Scientist: Which surface does this 80-residue minibinder cover on its target, the ribosomal N-acetyltransferase YdaF from Avibacterium? Here are the two chains.
Target sequence: MSIDAQPNEQAARQLLQQWASVSDPYYLAIIDKATQKAVGLFSLMRIDPKNRTIEMGWVIYSESLKHSRVATEAQFLAMQYVFETLHYRRYEWKCDSLNQPSFNAAKRLGFQFEGIFRRALVYKGRNRDTAWFSMLQEEWQAMKPKFQRWLSADNFDATGRQLRSLQDC
Starting binder, our first working design: MTLKELFEKLAKEGKIITSEDDDRKVYLYFLKDLNEIPPPDQELIIDLIFEDEDFKKKFFKALKEYLENGIDPQDVFFEI

Folding the sequences together gives this model.
Amino acid sequence: MSIDAQPNEQAARQLLQQWASVSDPYYLAIIDKATQKAVGLFSLMRIDPKNRTIEMGWVIYSESLKHSRVATEAQFLAMQYVFETLHYRRYEWKCDSLNQPSFNAAKRLGFQFEGIFRRALVYKGRNRDTAWFSMLQEEWQAMKPKFQRWLSADNFDATGRQLRSLQDC
Amino acid sequence: MTLKELFEKLAKEGKIITSEDDDRKVYLYFLKDLNEIPPPDQELIIDLIFEDEDFKKKFFKALKEYLENGIDPQDVFFEI
């Protein structure tokens, strides 16, 4: 799909209105309740209602949001919506296989690694192998209470650091 | 209408994913619903998206890479 270049704020505003007419991807703004500002954006995409599979993608976090409680909460809300409101079976995460931060984020969030699609794309003069991850409906049932324990206020000290990791919850 | 009041109204209309837990810190807002609200309220939400300068810079860089090179945003900001 080809999209015109959107290098300035006015053109990006027009793009957001175009996105309002698109049913895939479903773009979601991540809004910080305290500041009432957008601090990130991601999407639910490659939506297959017949097989009930869906992808988390198009992820942009502000620097302050990266590795924060707020980023994990945003992912939790999206997972809960997918599995509990939409009743989907398979929730996917993809990234460039060289993207170690995204690879590690998927593992931390409870996605199961499935493999590498070799030479899936070419961009910027190189092959892009794609790492594939998924979370299944049954796995969400085990992950949900881990997220709830991790996000609880008593899991954070006075400086905002976690007392237990998500994996150990 | 303040931005807070607008989001509270949108939450009542089912247009925001949120949590009832009082220690939760985020909303998720579906952009697909943007055209379903009055234009002045649309401008408030659009202004909100571009108000945080750090996010705005990342958004425009990610958008540029996506349009020019087909790189998904999550792959724009890592080091090889």

Colleague: It covers three adjoining areas. One is a greasy helical face including the target's Leu16, Trp19, Leu77 and Tyr81. The next is a strand, target residues 29 to 33, whose backbone pairs with a strand of the binder. The third runs from the target's Ala38 to Gly40 past Ile60 and Trp58 to a more polar area with Asp96, Asn99 and Arg128. Both the structures and the binding verdicts are computed: the verdicts rest on interface scores from predicted structures, not on measurements.

Scientist: The first candidate carries Asp75 to Lys, in a loop near the binder's C-terminus. Asp75 forms a salt bridge with the target's Arg128 and hydrogen bonds with Asn99 and the backbone of Asp96. What happens?

Colleague: Predicted affinity falls, so the working design stays as it is. Lys75 keeps none of those contacts and rests on the target's Leu121 instead. The likely reason is charge: a positive side chain can't replace the acid that pairs with Arg128.

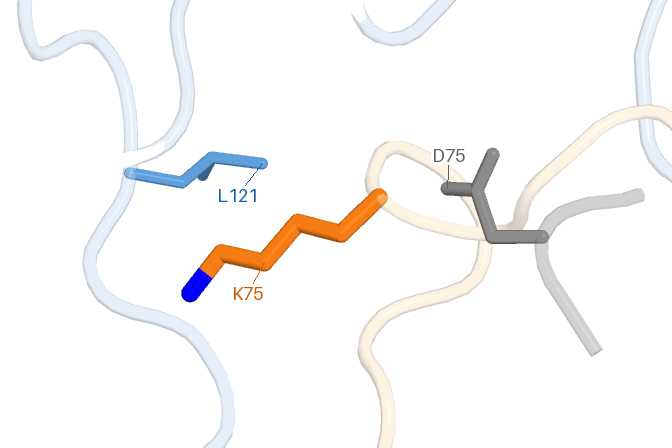
Asp75 to Lys, with the old side chain in gray, the new one in orange and the target's Leu121 in blue. Here and below, any dashes link polar atoms that lie close in one sampled model; the description keeps to bonds found in a majority of the models.

Scientist: Next is Phe60 to Tyr, on the binder's last helix. Phe60 packs against the target's Asn8, Glu9 and Ala12.

Colleague: The score hardly moves, and the mutation is not kept. Tyr60 still packs on Ala12, and its side chain now hydrogen-bonds to the backbone of Glu9. That new bond may offset the lost packing.

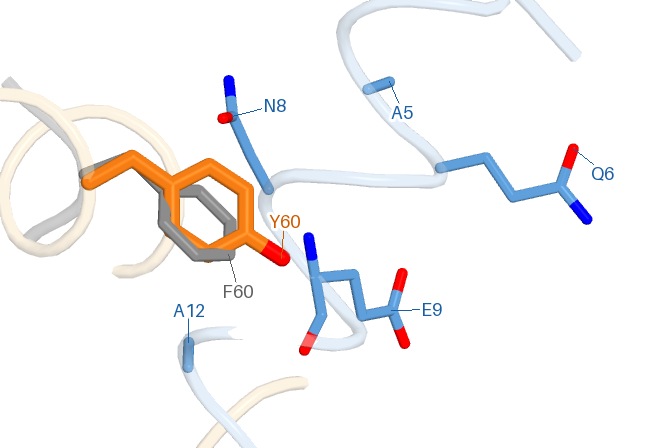
Phe60 to Tyr, near the target's Ala5, Gln6, Asn8, Glu9 and Ala12.

Scientist: This candidate pairs Gln74 to Asp with Ile80 to Glu, both in the C-terminal loop. Gln74's side chain hydrogen-bonds to the backbone of the target's Trp58 and Val59, while its own backbone bonds with Val59 and Asn99. Ile80 packs on Arg126.

Colleague: Predicted binding is about level, so the working design is unchanged. Asp74 keeps a side-chain bond to Val59's backbone and the backbone bond to Asn99, but Glu80 has no steady contact with the target. Perhaps what Asp74 retains is enough.

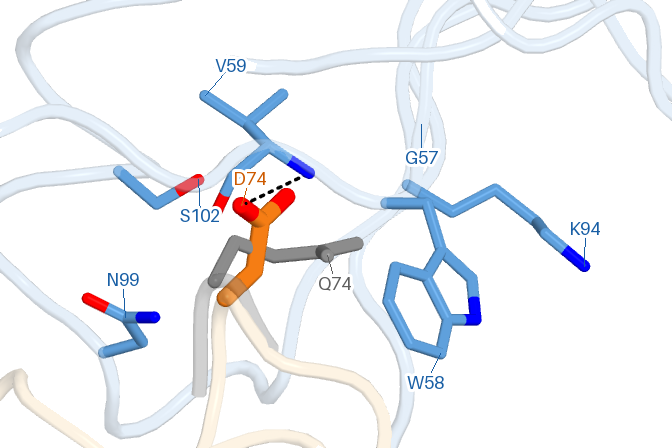
Gln74 to Asp, near the target's Gly57, Trp58, Val59, Lys94, Asn99 and Ser102.

Scientist: Now Asn35 to Phe on the second helix, together with Gln42 to Arg on the third. Asn35 packs on the target's Ala20 and hydrogen-bonds to the backbone of Gln17; Gln42 hydrogen-bonds to Gln17 as well.

Colleague: This candidate is expected to be a stronger binder and becomes the working design. Phe35 packs on Leu16 and Gln17, whereas Arg42 finds no steady partner. The aromatic ring probably suits this greasy helical face better, though the pair alone can't show which mutation matters.

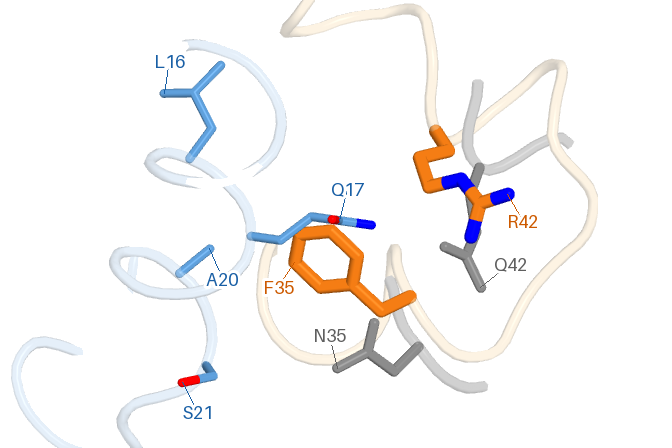
Asn35 to Phe and Gln42 to Arg, near the target's Leu16, Gln17, Ala20 and Ser21.

Scientist: Leu48 to Ile, on the third helix, comes next. Leu48 lies against the target's Ala38, Val39 and Gly40.

Colleague: It is superior by the score, so Ile48 is carried forward. The new side chain packs on Ile31 and Lys37, and the residue's backbone gains a hydrogen bond with the backbone of Ala38. That extra bond may be what helps, since both side chains are similarly greasy.

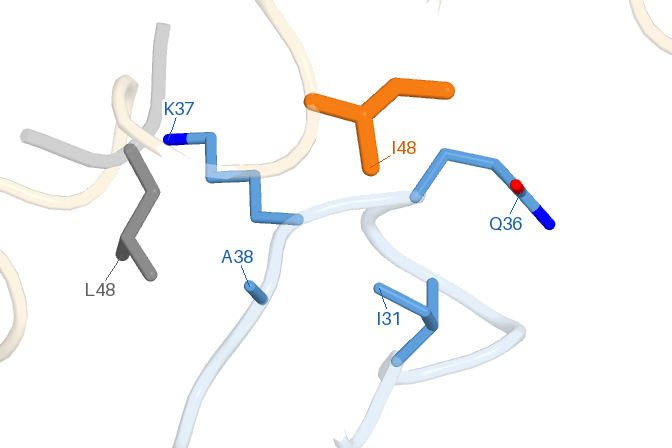
Leu48 to Ile, near the target's Ile31, Gln36, Lys37 and Ala38.

Scientist: What if Phe35 goes back to Asn while Arg42 stays? Phe35 now touches the target's Arg13, Leu16 and Gln17.

Colleague: The reversal is predicted to weaken binding, and Phe35 stays. Asn35 reaches only Ala20. With this single mutation, the loss can be tied to position 35, where a small polar side chain likely covers too little of the greasy surface.

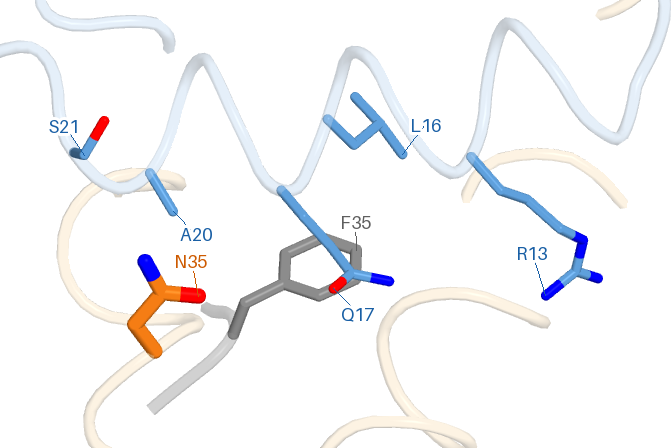
Phe35 to Asn, near the target's Arg13, Leu16, Gln17, Ala20 and Ser21.

Scientist: The next candidate combines Asp54 to Trp, on the last helix, with Pro73 to Tyr, in the loop after it. Asp54 packs on the target's Ser62 and Glu63 and hydrogen-bonds to Glu63's backbone. Pro73 packs on Trp58 and Ile60.

Colleague: By prediction it binds far worse, and neither mutation is kept. Trp54 adds Tyr61 to its packing but loses the hydrogen bond; Tyr73 makes only slight contact with Gly57, Trp58 and Val59. Lost contacts at both sites may contribute, and this pair doesn't separate them.

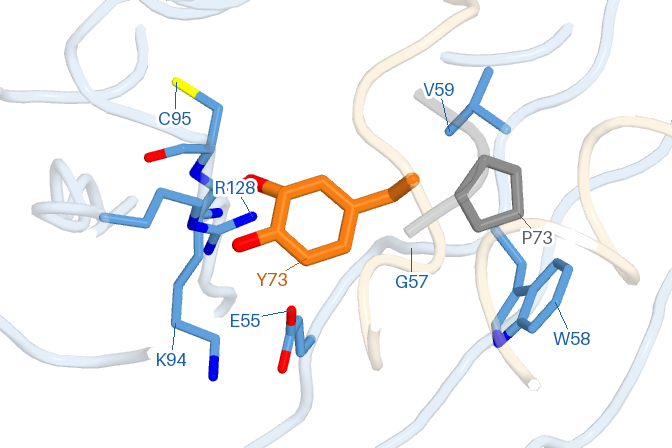
Pro73 to Tyr, near the target's Glu55, Gly57, Trp58, Val59, Lys94, Cys95 and Arg128.

Scientist: Consider Tyr29 to Phe on the binder's strand, with Glu51 to Ile in a loop. Residue 29 pairs backbone to backbone with the target's Ala29, and Glu51 packs on Lys37.

Colleague: Predicted affinity rises, and both mutations enter the working design. Yet Phe29 keeps the same backbone pairing and Ile51 still packs on Lys37. The contacts at these two sites don't explain the gain, nor does the pair show which mutation brings it.

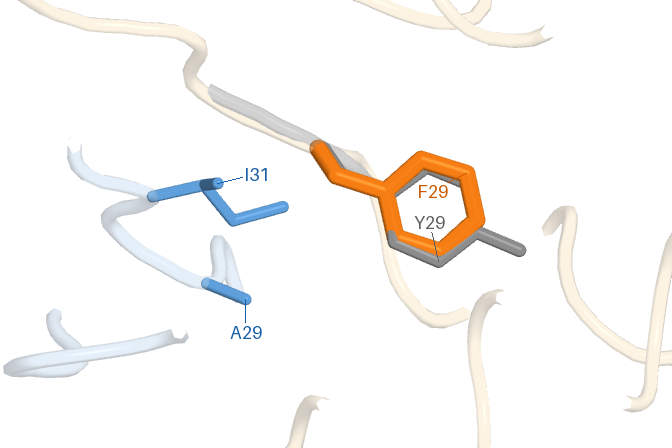
Tyr29 to Phe, near the target's Ala29 and Ile31.

Scientist: Back to position 75, this time Asp75 to Tyr. The Asp still has its salt bridge with the target's Arg128 and its bonds to Asn99 and Asp96's backbone, and it packs on Cys95.

Colleague: This one is inferior by the score, so Asp75 remains. Tyr75 makes no steady contact with the target. As with Lys75, the negative charge facing Arg128 is gone, which probably costs binding.

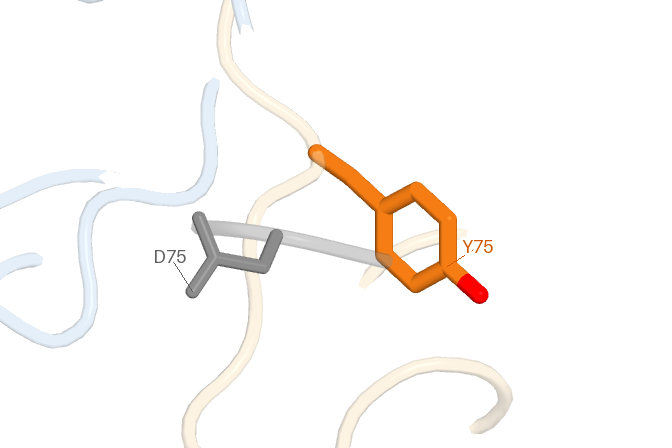
Asp75 to Tyr, with no target residue close enough to be drawn.

Scientist: How about Lys32 to Arg, on the second helix? Lys32 packs on the target's Tyr26.

Colleague: No real change is predicted, and Lys32 stays. Arg32 still packs on Tyr26 and adds Ser23. The positive charge is the same, which may be why so little shifts.

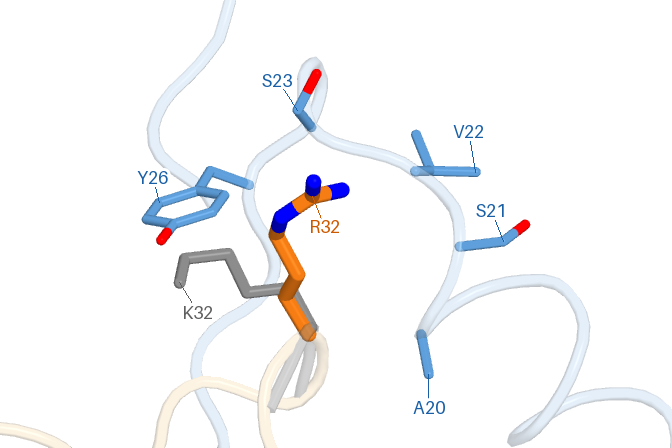
Lys32 to Arg, near the target's Ala20, Ser21, Val22, Ser23 and Tyr26.

Scientist: Phe29 to Trp on the strand now comes with Phe78 to Tyr in the C-terminal loop. Phe29 has its backbone pairing with the target's Ala29; Phe78 packs on Asp96, Leu98 and Asn99.

Colleague: The pair is expected to be a much weaker binder and is dropped. Oddly, Trp29 keeps the pairing and adds packing on Ile31, while Tyr78 gains a hydrogen bond to Asp96 and still touches Leu98 and Asn99. These contacts don't account for the loss.

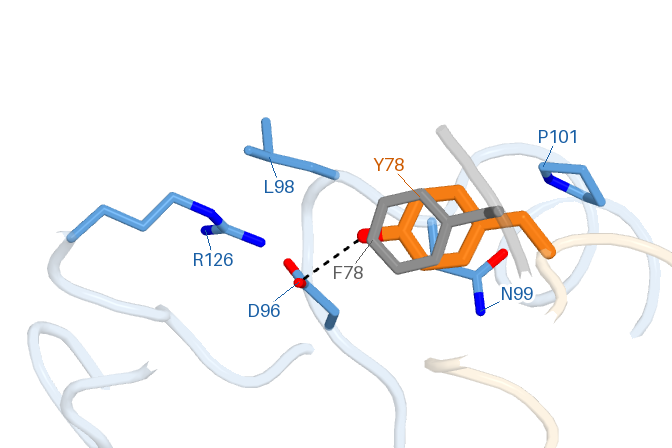
Phe78 to Tyr, near the target's Asp96, Leu98, Asn99, Pro101 and Arg126.

Scientist: Two loop acids change together here: Asp23 to Asn and Asp52 to Ala. Asp23 packs on the target's Ala153 and hydrogen-bonds to its backbone; Asp52 only grazes Ala38, Val39 and Ser62.

Colleague: A large drop in predicted affinity follows, and both acids stay. Asn23 still packs on Ala153, but its hydrogen bond moves to the backbone of Leu151. Ala52 grazes only Ala38. Changes this small don't explain so large a loss.

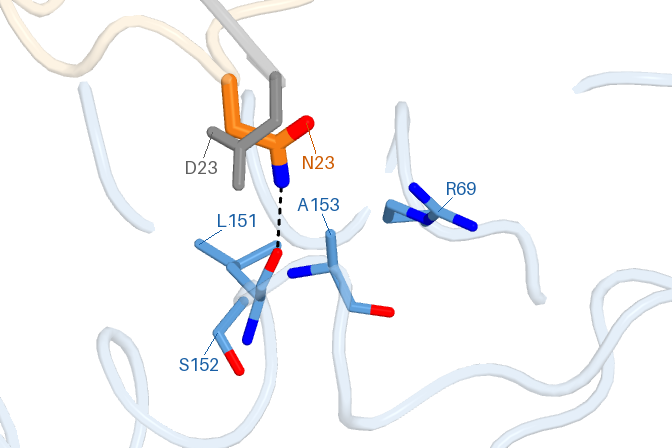
Asp23 to Asn, near the target's Arg69, Leu151, Ser152 and Ala153.

Scientist: Now Phe55 to Leu on the last helix, with Phe78 to Ile. Phe55 packs on the target's Ala38, Val39, Gly40, Leu41 and Ile60, and Phe78 on Asp96, Leu98 and Asn99.

Colleague: The score predicts worse binding, so both Phe residues remain. Leu55 loses Leu41 and Ile60, and Ile78 has only light contact with Asn99 and Ser102. Smaller side chains probably cover less surface, though the two effects can't be divided.

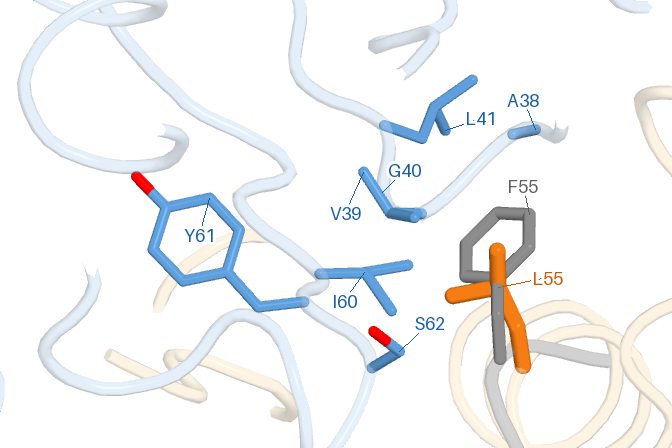
Phe55 to Leu, near the target's Ala38, Val39, Gly40, Leu41, Ile60, Tyr61 and Ser62.

Scientist: And Ile80 to Val, at the binder's last residue? Ile80 packs on the target's Arg126.

Colleague: Predicted binding is essentially unchanged, and Ile80 is retained. Val80 has no steady contact with the target, so the Arg126 contact probably contributes little.

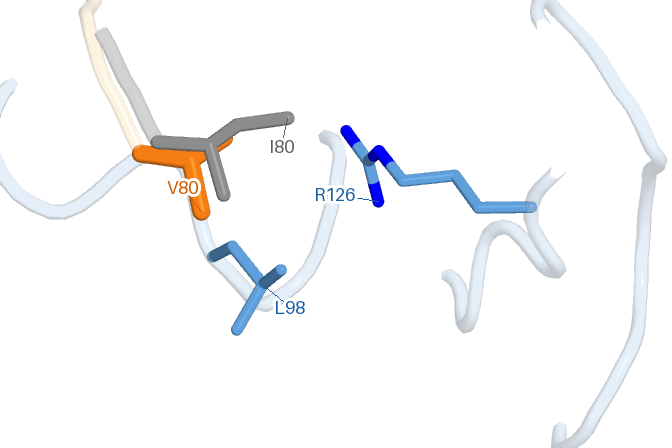
Ile80 to Val, near the target's Leu98 and Arg126.

Scientist: Pro73 to Asn tests position 73 by itself. Pro73 packs on the target's Trp58 and Ile60.

Colleague: It is predicted to bind far worse, and Pro73 stays. Asn73 only brushes Trp58, Lys94 and Arg128. The polar side chain likely gives up the greasy packing that Pro73 supplies.

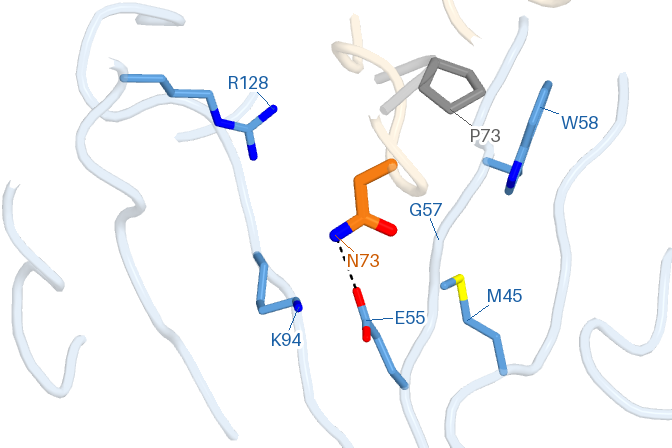
Pro73 to Asn, near the target's Met45, Glu55, Gly57, Trp58, Lys94 and Arg128.

Scientist: Phe59 to Leu is on the last helix, where Phe59 packs on the target's Leu15, Trp19 and Ile60.

Colleague: The two come out about equal, so Phe59 is kept. Leu59 loses Leu15 but holds on to Trp19 and Ile60. A smaller greasy side chain seems to be enough here.

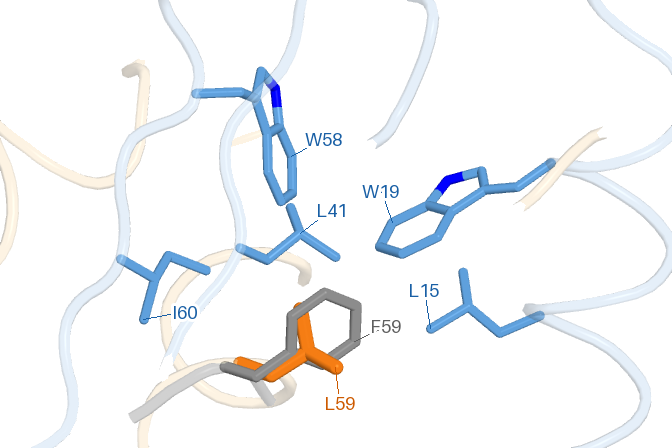
Phe59 to Leu, near the target's Leu15, Trp19, Leu41, Trp58 and Ile60.

Scientist: This candidate has Leu3 to Ser on the first helix and Phe29 to Ala on the strand. Leu3 packs on the target's Gln36, and Phe29 has its backbone pairing with Ala29.

Colleague: Binding is predicted to weaken greatly, and the working design stands. Ser3 still packs on Gln36 and Ala29 of the binder keeps the pairing, so the direct contacts leave the loss unexplained.

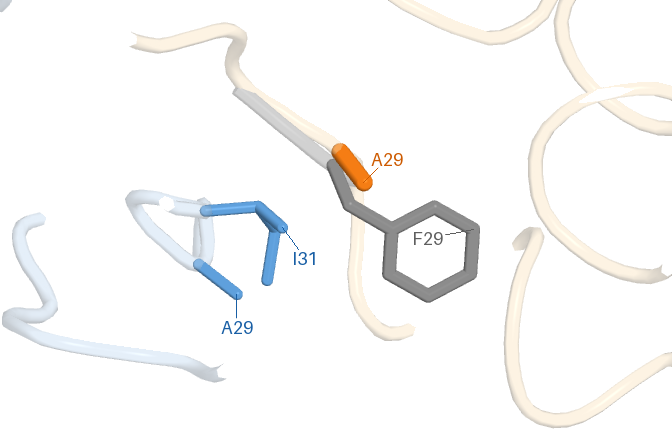
Phe29 to Ala, near the target's Ala29 and Ile31.

Scientist: Which design is the overall best, then?

Colleague: The one with Phe29, Phe35, Arg42, Ile48 and Ile51. Its predicted gain over the starting binder is large, though whether it really binds is unknown.
Final binder sequence: MTLKELFEKLAKEGKIITSEDDDRKVYLFFLKDLFEIPPPDRELIIDIIFIDEDFKKKFFKALKEYLENGIDPQDVFFEI

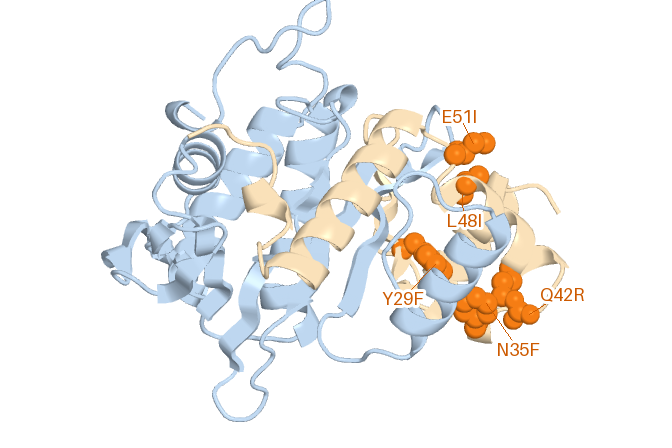
The whole final complex, with the target in pale blue, the binder in pale orange and the side chains that differ from the start as orange spheres.

Scientist: What does this target want from a binder?

Colleague: The predictions favor a large aromatic at binder position 35, against the target's Leu16 and Gln17; Asn is worse there. They favor Ile over Leu at 48, beside Ala38. At 75 they favor an acid facing Arg128, since both Lys and Tyr lose. Pro73 should stay against Trp58 and Ile60: Asn alone costs a lot, and Tyr also fails, though alongside Trp54.

Other lessons are less certain. Phe29 looks better than Trp or Ala, but it was always changed with a partner. Phe55 and Phe78 appear worth keeping as broad greasy contacts, and Asp23, Asp52 and Asp54 as acids, yet none was tested alone. Positions 32, 59, 60 and 80 tolerate the similar residues tried. What to avoid is trading greasy cover for small polar groups on the helical face, removing the acid near Arg128, or assuming that an added contact means stronger predicted binding.